The target is a calcium/calmodulin-dependent protein kinase II association-domain-containing protein from Gammaproteobacteria.

Target sequence: MTPENVIEKWADYFNAGDLEGITSLYHRDSTLLPTFLPKLLSSKEQISGYFVAAIEGKASIEVNVGQSIKKVISEDAYLMTGSYVFCLPSKGEEKYESWYSFLIDLSVDSPIRHHHSSRVPFDFDLSH

Starting minibinder: MSPEEIAAERQALFRALFQAAEAYMADPTPENMARVKRRMREAAAFFRENYSEEKYRLLLEAEDRLLYLLKNGAPAPKVMEVRQYMHVDLQ

Computed backbone of the complex, before any changes:
Amino acid sequence: MTPENVIEKWADYFNAGDLEGITSLYHRDSTLLPTFLPKLLSSKEQISGYFVAAIEGKASIEVNVGQSIKKVISEDAYLMTGSYVFCLPSKGEEKYESWYSFLIDLSVDSPIRHHHSSRVPFDFDLSH
Amino acid sequence: MSPEEIAAERQALFRALFQAAEAYMADPTPENMARVKRRMREAAAFFRENYSEEKYRLLLEAEDRLLYLLKNGAPAPKVMEVRQYMHVDLQ
């Protein structure tokens, strides 16, 4: 299994609303900095609750892992960085480009050790 | 109730509340707001009976924030933030 395949599985589970599938990718000691909740999540229970809400809200993700930047950390560990687009249903489809970092450990069955997801800043002002 | 049964009922109550909220966002009628408020009362009654006083107060605060967001036509990410807070911090 490759680090790209882990992210592809993550996106497939997310888009299918597969709570058990998506939470199975997160290591029991993993951390998640999520896109829409201003809180560091550090337990499987917290991470599960986050995805329950996202799935119930019919959130979806658009990702192209071919555009991800892969950094080898160790023999089985990778830092994957890139962007994906969260789609939230509303009166129209609302899209929120977000940056991601995945720390992936392929030596274990639940390979996501850390996941940081944040919205791309769009109110950036260089005047000061 | 067992911890598993409590968690399942909480999740069902939250799902029903946010379904009512979504219906109000799509069609903001007094009838749809009344459905939101009914679901809020059902979740509050469950928390008063099955959770600590602190968790009950946190639920009421989250429901007040949701009500404010709905009445002011807040964008989807703000409503998702409350949904995620409730499923993460009020479990």
């Amino acid at each position: 299994m490759t680090p790209e395949n882990v992210i592809e599985k993550w996106a497939d589970y997310f888009n299918a609303g597969d709570l058990e599938g998506i939470t199975s990718l997160y290591h029991r000691d993993s951390t998640l900095l999520p896109t829409f909740l201003p809180k560091l999540l550090s337990s499987k229970e917290q991470i599960s609750g986050y995805f329950v809400a996202a799935i119930e809200g019919k959130a979806s993700i658009e990702v192209n892992v071919g555009q991800s930047i892969k950094k080898v950390i160790s023999e089985d560990a990778y830092l994957m960085t890139g962007s994906y687009v969260f789609c939230l249903p509303s009166k129209g489809e609302e899209k929120y480009e977000s940056w991601y970092s995945f720390l992936i450990d392929l030596s274990v069955d639940s390979p996501i050790r850390h996941h940081h997801s944040s919205r791309v800043p769009f109110d950036f002002d260089l005047s000061h | 109730m067992s911890p598993e049964e409590i968690a399942a009922e909480r999740q069902a109550l939250f799902r029903a509340l946010f379904q009512a909220a979504e219906a109000y966002m799509a069609d903001p009628t007094p009838e749809n707001m009344a459905r939101v408020k009914r679901r809020m009362r059902e979740a509050a009654a469950f928390f008063r009976e099955n959770y600590s006083e602190e968790k009950y107060r946190l639920l009421l605060e989250a429901e007040d924030r949701l009500l404010y967001l709905l009445k002011n036509g807040a964008p989807a990410p703000k409503v998702m933030e409350v949904r995620q807070y409730m499923h993460v911090d009020l479990q």

All structures and effects described here come from computational prediction, assessed at the binding interface, and none has been measured.

## Met80Glu

The binder's Met80, on helix 4, rests against the target's Ala54 and Gly57. Replacing it with glutamate is predicted to weaken binding sharply, and the starting design remains the incumbent. The mutant cannot be placed reliably on the target. Alanine and glycine offer no side-chain partner for a carboxylate, so the likely problem is a charge on a nonpolar patch.

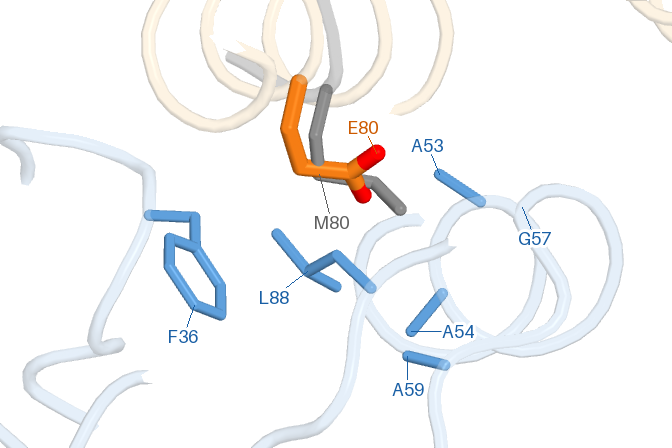
Met80Glu near target Phe36, Ala54 and Gly57, with the old side chain in gray, the new one in orange and target residues in blue. These views use one predicted model apiece and draw its polar contacts as dashes; the description keeps to bonds found in a majority of the models.

## His87Ile

Further along helix 4, His87 lies over the target's Gly49, Val52 and Ala53 and hydrogen-bonds to its Glu56. With isoleucine here, predicted affinity decreases greatly, and no dependable binding mode emerges. Histidine probably suits this spot by combining a flat ring with a hydrogen-bond donor, and isoleucine offers neither.

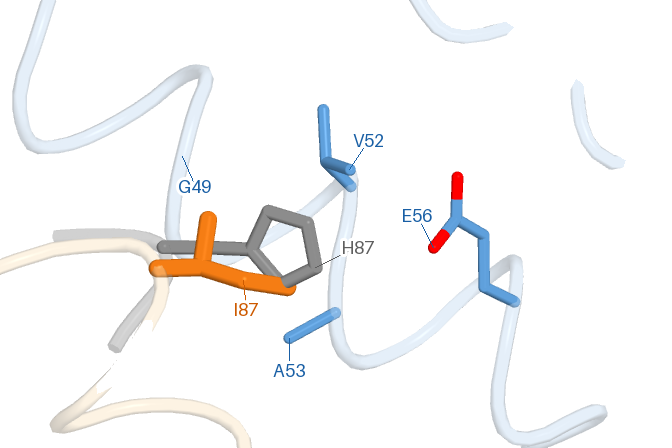
His87Ile beside target Gly49, Val52, Ala53 and Glu56.

## Ala8Arg

Ala8, on the binder's helix 1, has no consistent contact with the target. The arginine mutant ranks about level with the incumbent and is not kept. Even this long side chain finds no lasting partner, which suggests the position lies outside the interface.

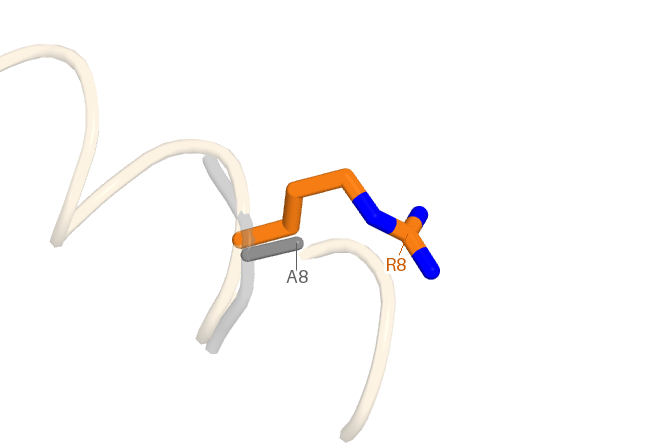
Ala8Arg, with no target residue near enough to draw.

## Gln84Met

Gln84 sits in the middle of the binder's contact face on helix 4, against the target's Leu37, Tyr50 and Ala53. Methionine is predicted to strengthen binding, and this mutant becomes the incumbent.

Met84 keeps those neighbours and also reaches the target's Phe36 and Ala54. Next door, binder Arg83 gives up a hydrogen bond to the backbone of target Glu56 and gains contact with Gly57. The pocket is largely hydrophobic, so a flexible nonpolar chain probably fills it better than an amide, without the cost of stripping water from a polar group.

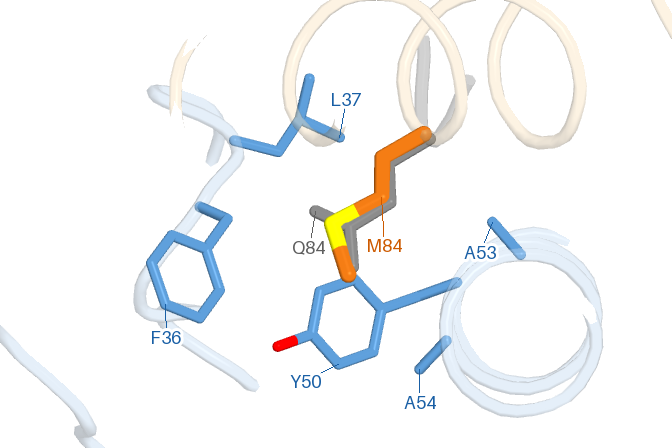
Gln84Met among target Phe36, Leu37, Tyr50, Ala53 and Ala54.

## Phe14Tyr + Val88Gln

The binder's Phe14, on helix 1, makes no regular target contact, while Val88, on helix 4, nestles among the target's Leu37, Lys39, Gln46, Gly49 and Tyr50. Predicted binding is much weaker for the pair, and the position of the binder becomes uncertain. A longer, polar glutamine may fit poorly in valine's niche, but the tyrosine could contribute too.

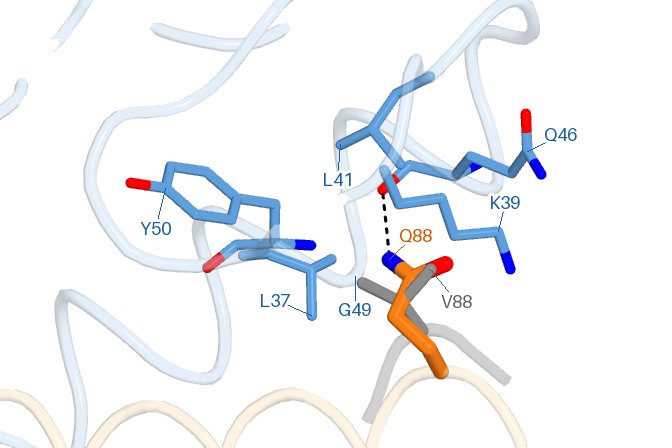
Val88Gln amid target Leu37, Lys39, Gln46, Gly49 and Tyr50.

## Met25Gln + His87Lys

Met25, on the binder's helix 1, only grazes the target's Lys91, and His87 covers target Gly49, Val52 and Ala53 while bonding to Glu56. This mutant ranks far worse, with no trustworthy model of the complex. Lysine could in principle pair with Glu56, so the result hints that positive charge cannot stand in for histidine's shape, although the two substitutions are not separated.

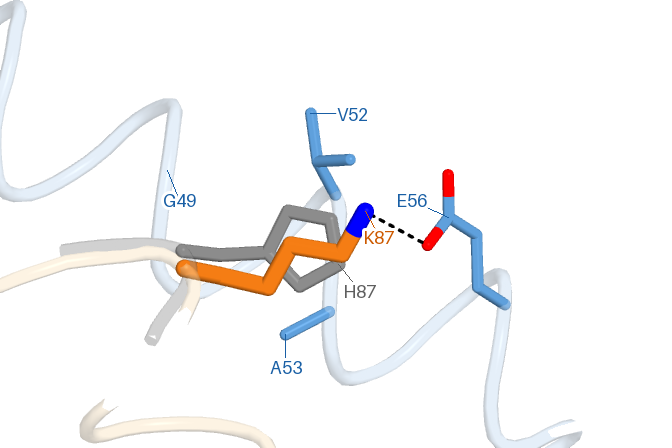
The His87Lys substitution next to target Gly49, Val52, Ala53 and Glu56.

## Val88Ser

Here binder Val88 changes alone, in its niche between the target's Leu37, Lys39, Gln46, Gly49 and Tyr50. Serine is expected to reduce affinity substantially. It merely brushes Leu37, Gln46 and Tyr50, probably leaving the space underfilled. Taken with the glutamine mutant, this suggests a preference for a compact hydrophobic side chain.

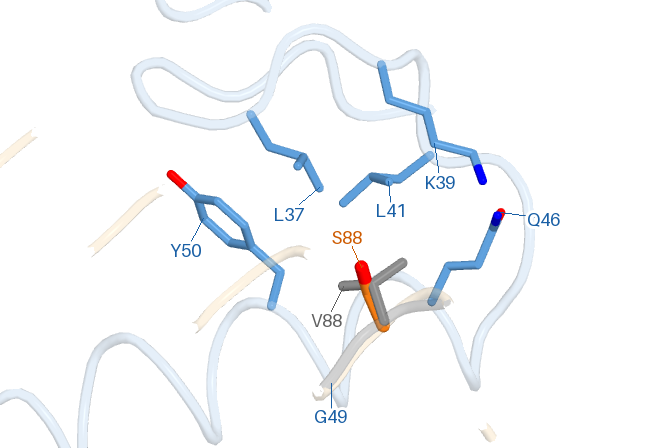
Val88Ser with target Leu37, Lys39, Gln46, Gly49 and Tyr50.

## Arg15Trp + Glu81Asp

Arg15 reaches from the binder's helix 1 to the target's Glu56, and Glu81, on helix 4, leans on target Pro38. Together the substitutions lower predicted affinity steeply.

Trp15 still touches Glu56, but Asp81 has no stable partner, and the binder shifts. Its Ala76 and Pro77 come away from target Leu88, and Pro77 also leaves Phe36. The bulky neutral ring or the shortened acid could be responsible.

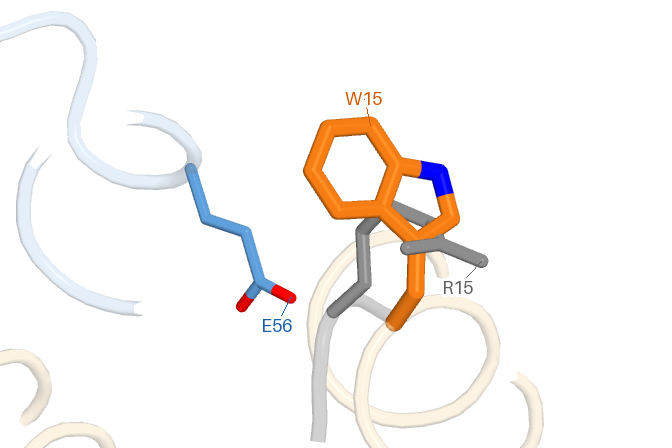
Arg15Trp beside target Glu56.

## Phe14Arg

Binder Phe14, which has no persistent contact with the target, now becomes arginine. Predicted binding is weaker. Arg14 does not engage the target either, yet binder Arg15 loses contact with target Glu56, and binder Asp89 loses its close packing against target Lys39. The effect looks indirect: phenylalanine may help support the binder's own helices, though the interface contacts cannot establish that.

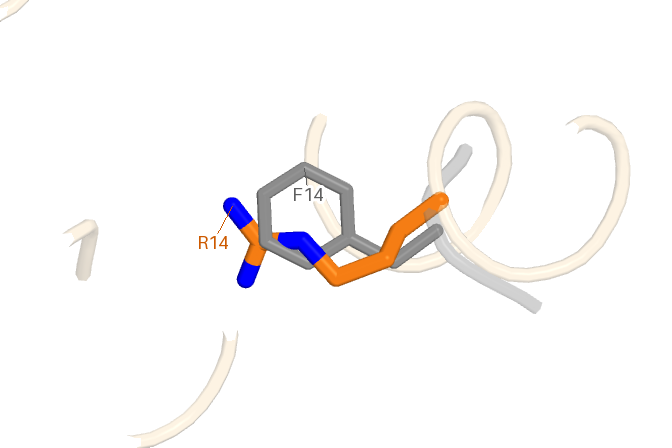
Phe14Arg, with no target residue within drawing range.

## Ala26Glu + Lys78Glu

Ala26, on the binder's helix 1, makes glancing contact with the target's Lys91, and Lys78, on helix 4, has no regular partner. Predicted affinity increases, so both glutamates join Met84 in the new incumbent.

Neither settles against the target, and binder Pro77 actually loses contact with target Leu88, so the contacts do not explain the gain. Longer-range electrostatics or an effect on the binder's helices is possible, and neither substitution can be credited individually.

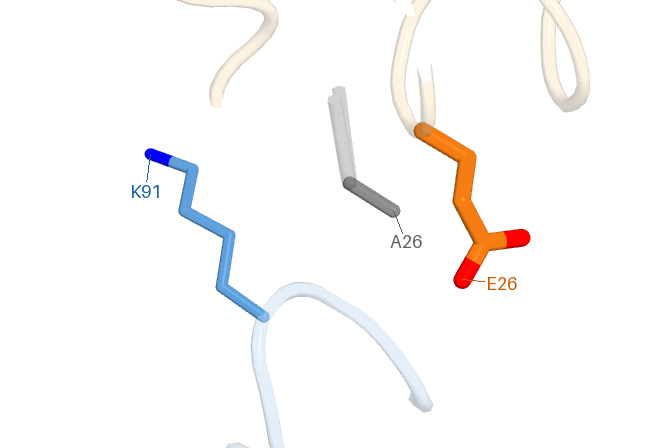
Ala26Glu in the vicinity of target Lys91.

## Glu22Thr + Met84Asn

Glu22, on the binder's helix 1, lightly touches the target's Glu56, while Met84 occupies the pocket formed by target Phe36, Leu37, Tyr50, Ala53 and Ala54. The double substitution is predicted to weaken binding severely.

Thr22 has no lasting contact. Asn84 hydrogen-bonds to the backbone of Phe36 and retains Leu37 and Tyr50, but misses both alanines. Binder Met80 also leaves target Ala54 and Gly57, and binder Ala76 leaves target Leu88. The new hydrogen bond probably cannot repay the lost nonpolar packing, although Thr22 may share the blame.

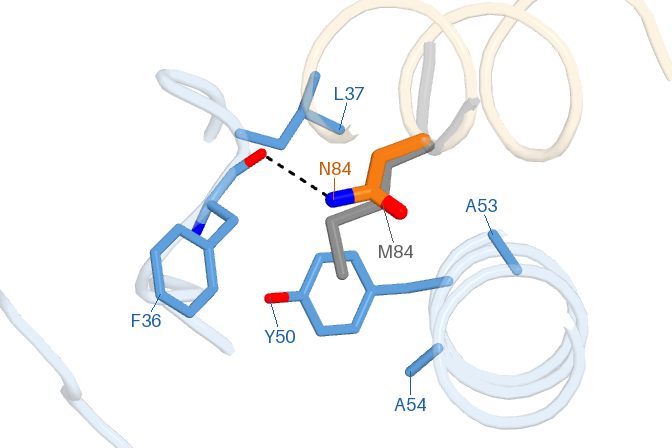
Met84Asn among target Phe36, Leu37, Tyr50, Ala53 and Ala54.

## Asp89Arg + Gln91Leu

At the binder's C-terminal end, Asp89 forms a salt bridge with the target's Lys39, and Gln91 lies against target Glu45 and hydrogen-bonds to its backbone. The mutant ranks much worse and has no well-defined placement. Arginine would put like charges together, and a leucine side chain cannot hydrogen-bond, so either change could plausibly loosen this end.

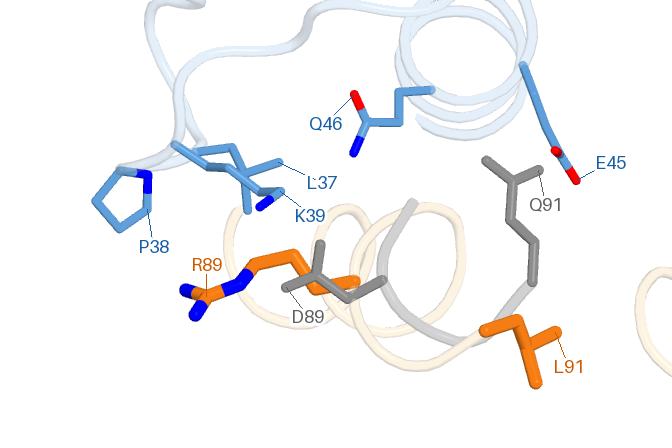
Asp89Arg + Gln91Leu near target Lys39, Glu45 and Gln46.

## Glu81Asp

This time binder Glu81, which rests on the target's Pro38, is shortened with Arg15 left intact. The predicted loss of affinity is large. Asp81 only skims target Phe36, while binder Ala76 and Pro77 lose target Leu88 and Phe36, respectively.

The charge is unchanged, so glutamate's extra reach, or its greater helix propensity, is probably what matters. This substitution may be enough to explain the earlier result with Arg15Trp, leaving the tryptophan's own effect unknown.

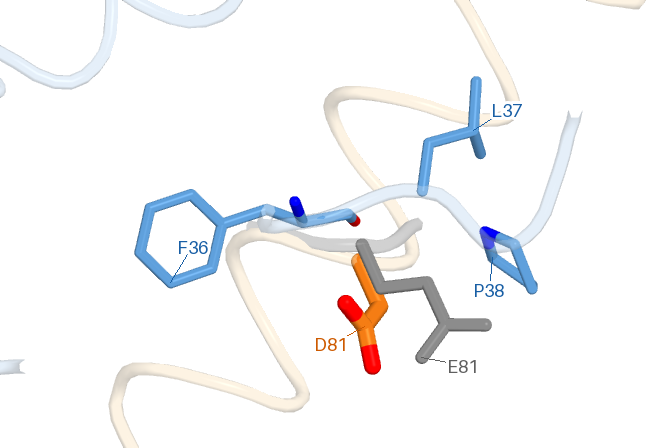
Glu81Asp beside target Phe36, Leu37 and Pro38.

## Ala76Pro + Met84Phe

The binder's Ala76, early in helix 4, touches the target's Leu88, and Met84 sits among target Phe36, Leu37, Tyr50, Ala53 and Ala54. Changing both is expected to reduce affinity greatly.

Pro76 meets target Ser90 and Glu94 instead. Phe84 keeps methionine's neighbours, but binder Met80 loses target Phe36, and binder His87 loses both its packing and its hydrogen bond with target Glu56. A rigid ring may prop the helix away, or proline may alter how the helix begins.

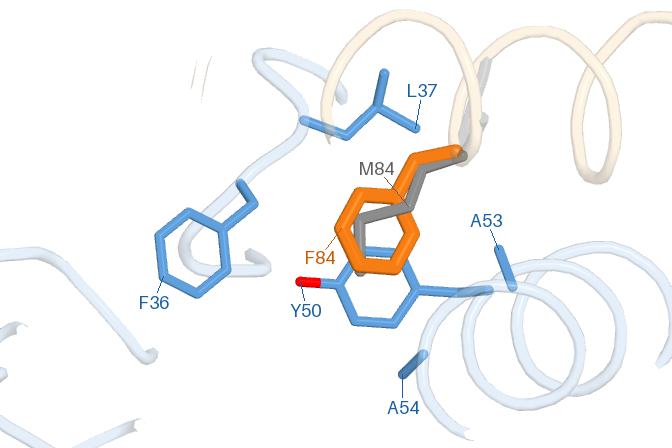
Met84Phe within the pocket of target Phe36, Leu37, Tyr50, Ala53 and Ala54.

## Asp89Leu

Binder Asp89, the salt-bridge partner of the target's Lys39, becomes a leucine. Predicted affinity decreases. Leu89 still lies against Lys39 but cannot pair with its charge. Binder Pro77 regains target Leu88, whereas binder Arg83 and His87 lose packing with target Glu56, and the Arg83 salt bridge goes too. As the arginine mutant also suggested, position 89 seems to want an acid.

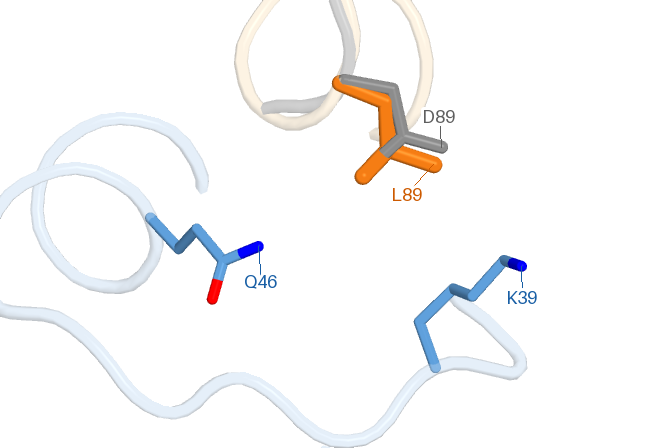
Asp89Leu next to target Lys39 and Gln46.

## Met80Ala

In the incumbent, Met80 spans the target's Phe36, Ala54 and Gly57. Trimming it to alanine makes predicted binding far weaker. Ala80 has no sustained target contact, and binder His87 loses packing with target Glu56, though binder Arg15 gains a backbone hydrogen bond with that residue. Being nonpolar is apparently not enough here: the side chain must also reach the surface.

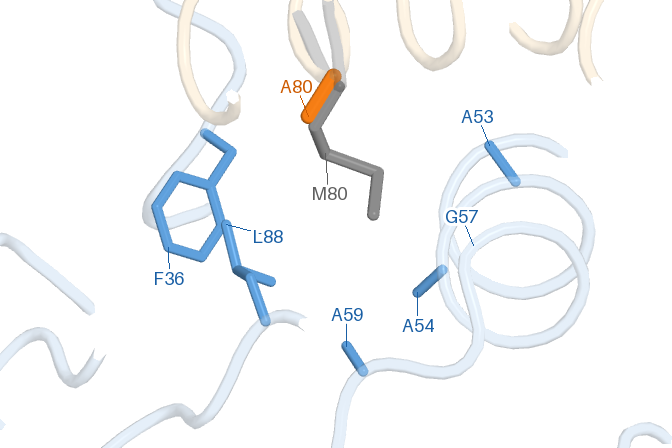
Met80Ala facing target Phe36, Ala54 and Gly57.

## Gln11Ile + His87Leu

Gln11, on the binder's helix 1, just reaches the target's Val52 and Glu56. His87 covers target Gly49, Val52, Ala53 and Glu56, hydrogen-bonding to the last. Predicted affinity falls drastically, and no convincing complex forms in the model. Ile11 may contribute, but isoleucine, lysine and leucine at position 87 have each accompanied this same result, which points to the loss of the imidazole.

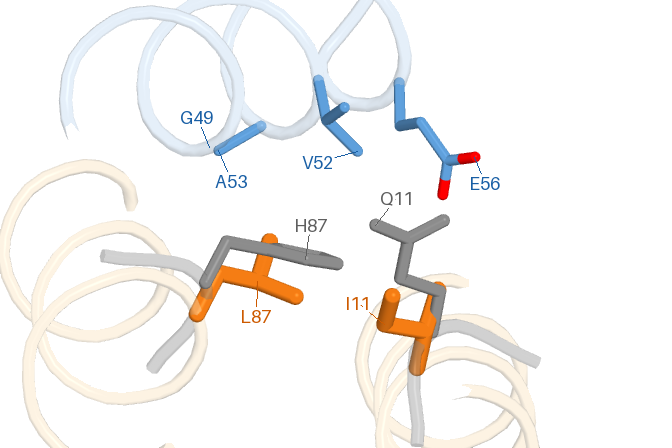
His87Leu + Gln11Ile around target Gly49, Val52, Ala53 and Glu56.

## Gln11Met + Met80Phe

Binder Gln11 sits at the fringe of the target's Val52 and Glu56, and Met80 lies across target Phe36, Ala54 and Gly57. This mutant ranks worse than the incumbent.

Met11 now rests on Val52, and Phe80 adds target Ala59 and Leu88 to methionine's contacts. However, binder Ala76 loses target Leu88, and binder Arg83 loses its packing and salt bridge with target Glu56. The added bulk may displace useful neighbouring interactions, though which substitution does so is unresolved.

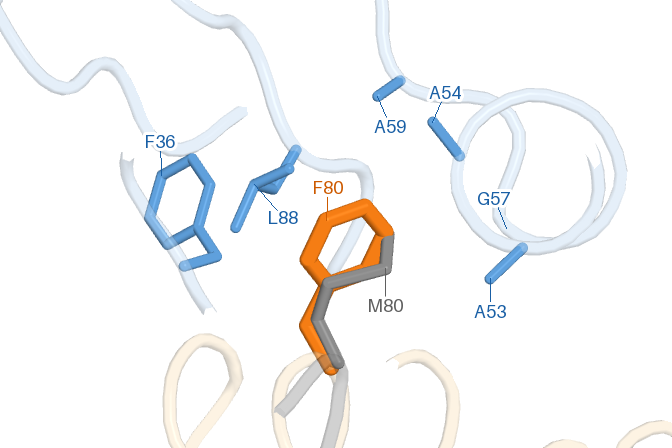
Met80Phe among target Phe36, Ala54, Gly57, Ala59 and Leu88.

## What the target wants

The best design carries Ala26Glu + Lys78Glu + Gln84Met. It ranks far better than the starting design, and its interface is predicted with confidence.

Final sequence: MSPEEIAAERQALFRALFQAAEAYMEDPTPENMARVKRRMREAAAFFRENYSEEKYRLLLEAEDRLLYLLKNGAPAPEVMEVRMYMHVDLQ

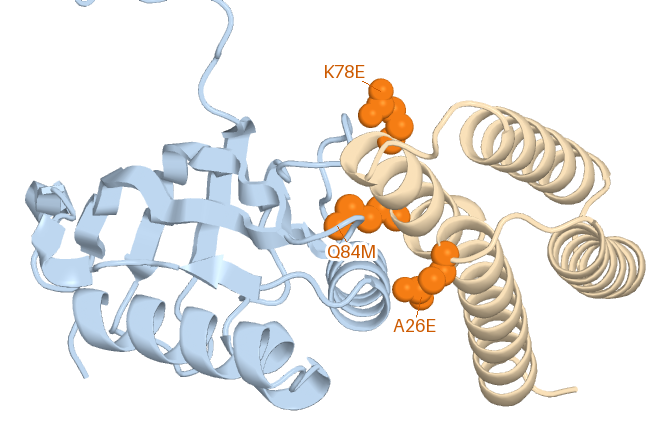
The final complex, with the target in pale blue, the binder in pale orange and the side chains that differ from the start as orange spheres.

The predictions favor an interface carried by the binder's helix 4, with a nonpolar centre. Methionine is preferred at binder position 80, over target Phe36, Ala54 and Gly57, and at 84, in the pocket lined by target Phe36, Leu37 and Tyr50. Binder position 88 favors a compact hydrophobe, valine. Beyond these, binder Ala76 and Pro77 cover target Leu88, Phe36 and Tyr96.

Around that centre, the predictions favor histidine at binder position 87 for target Glu56, an acid at 89 for target Lys39, and the full length of glutamate at 81 for target Pro38. Binder Arg15 and Arg83 also engage Glu56, and binder Gln91 holds the backbone of target Glu45, but none was tested alone. Binder Glu26 and Glu78 are favored as a pair, for reasons the contacts leave open.

On this evidence, avoid small or polar side chains at binder positions 80, 84 and 88, replacing His87, shortening Glu81, removing the charge at 89, or putting arginine in place of Phe14. Aromatic rings at 80 and 84, tried only alongside other substitutions, also look unpromising: they keep or extend local contacts, but those mutants lose interactions with target Glu56.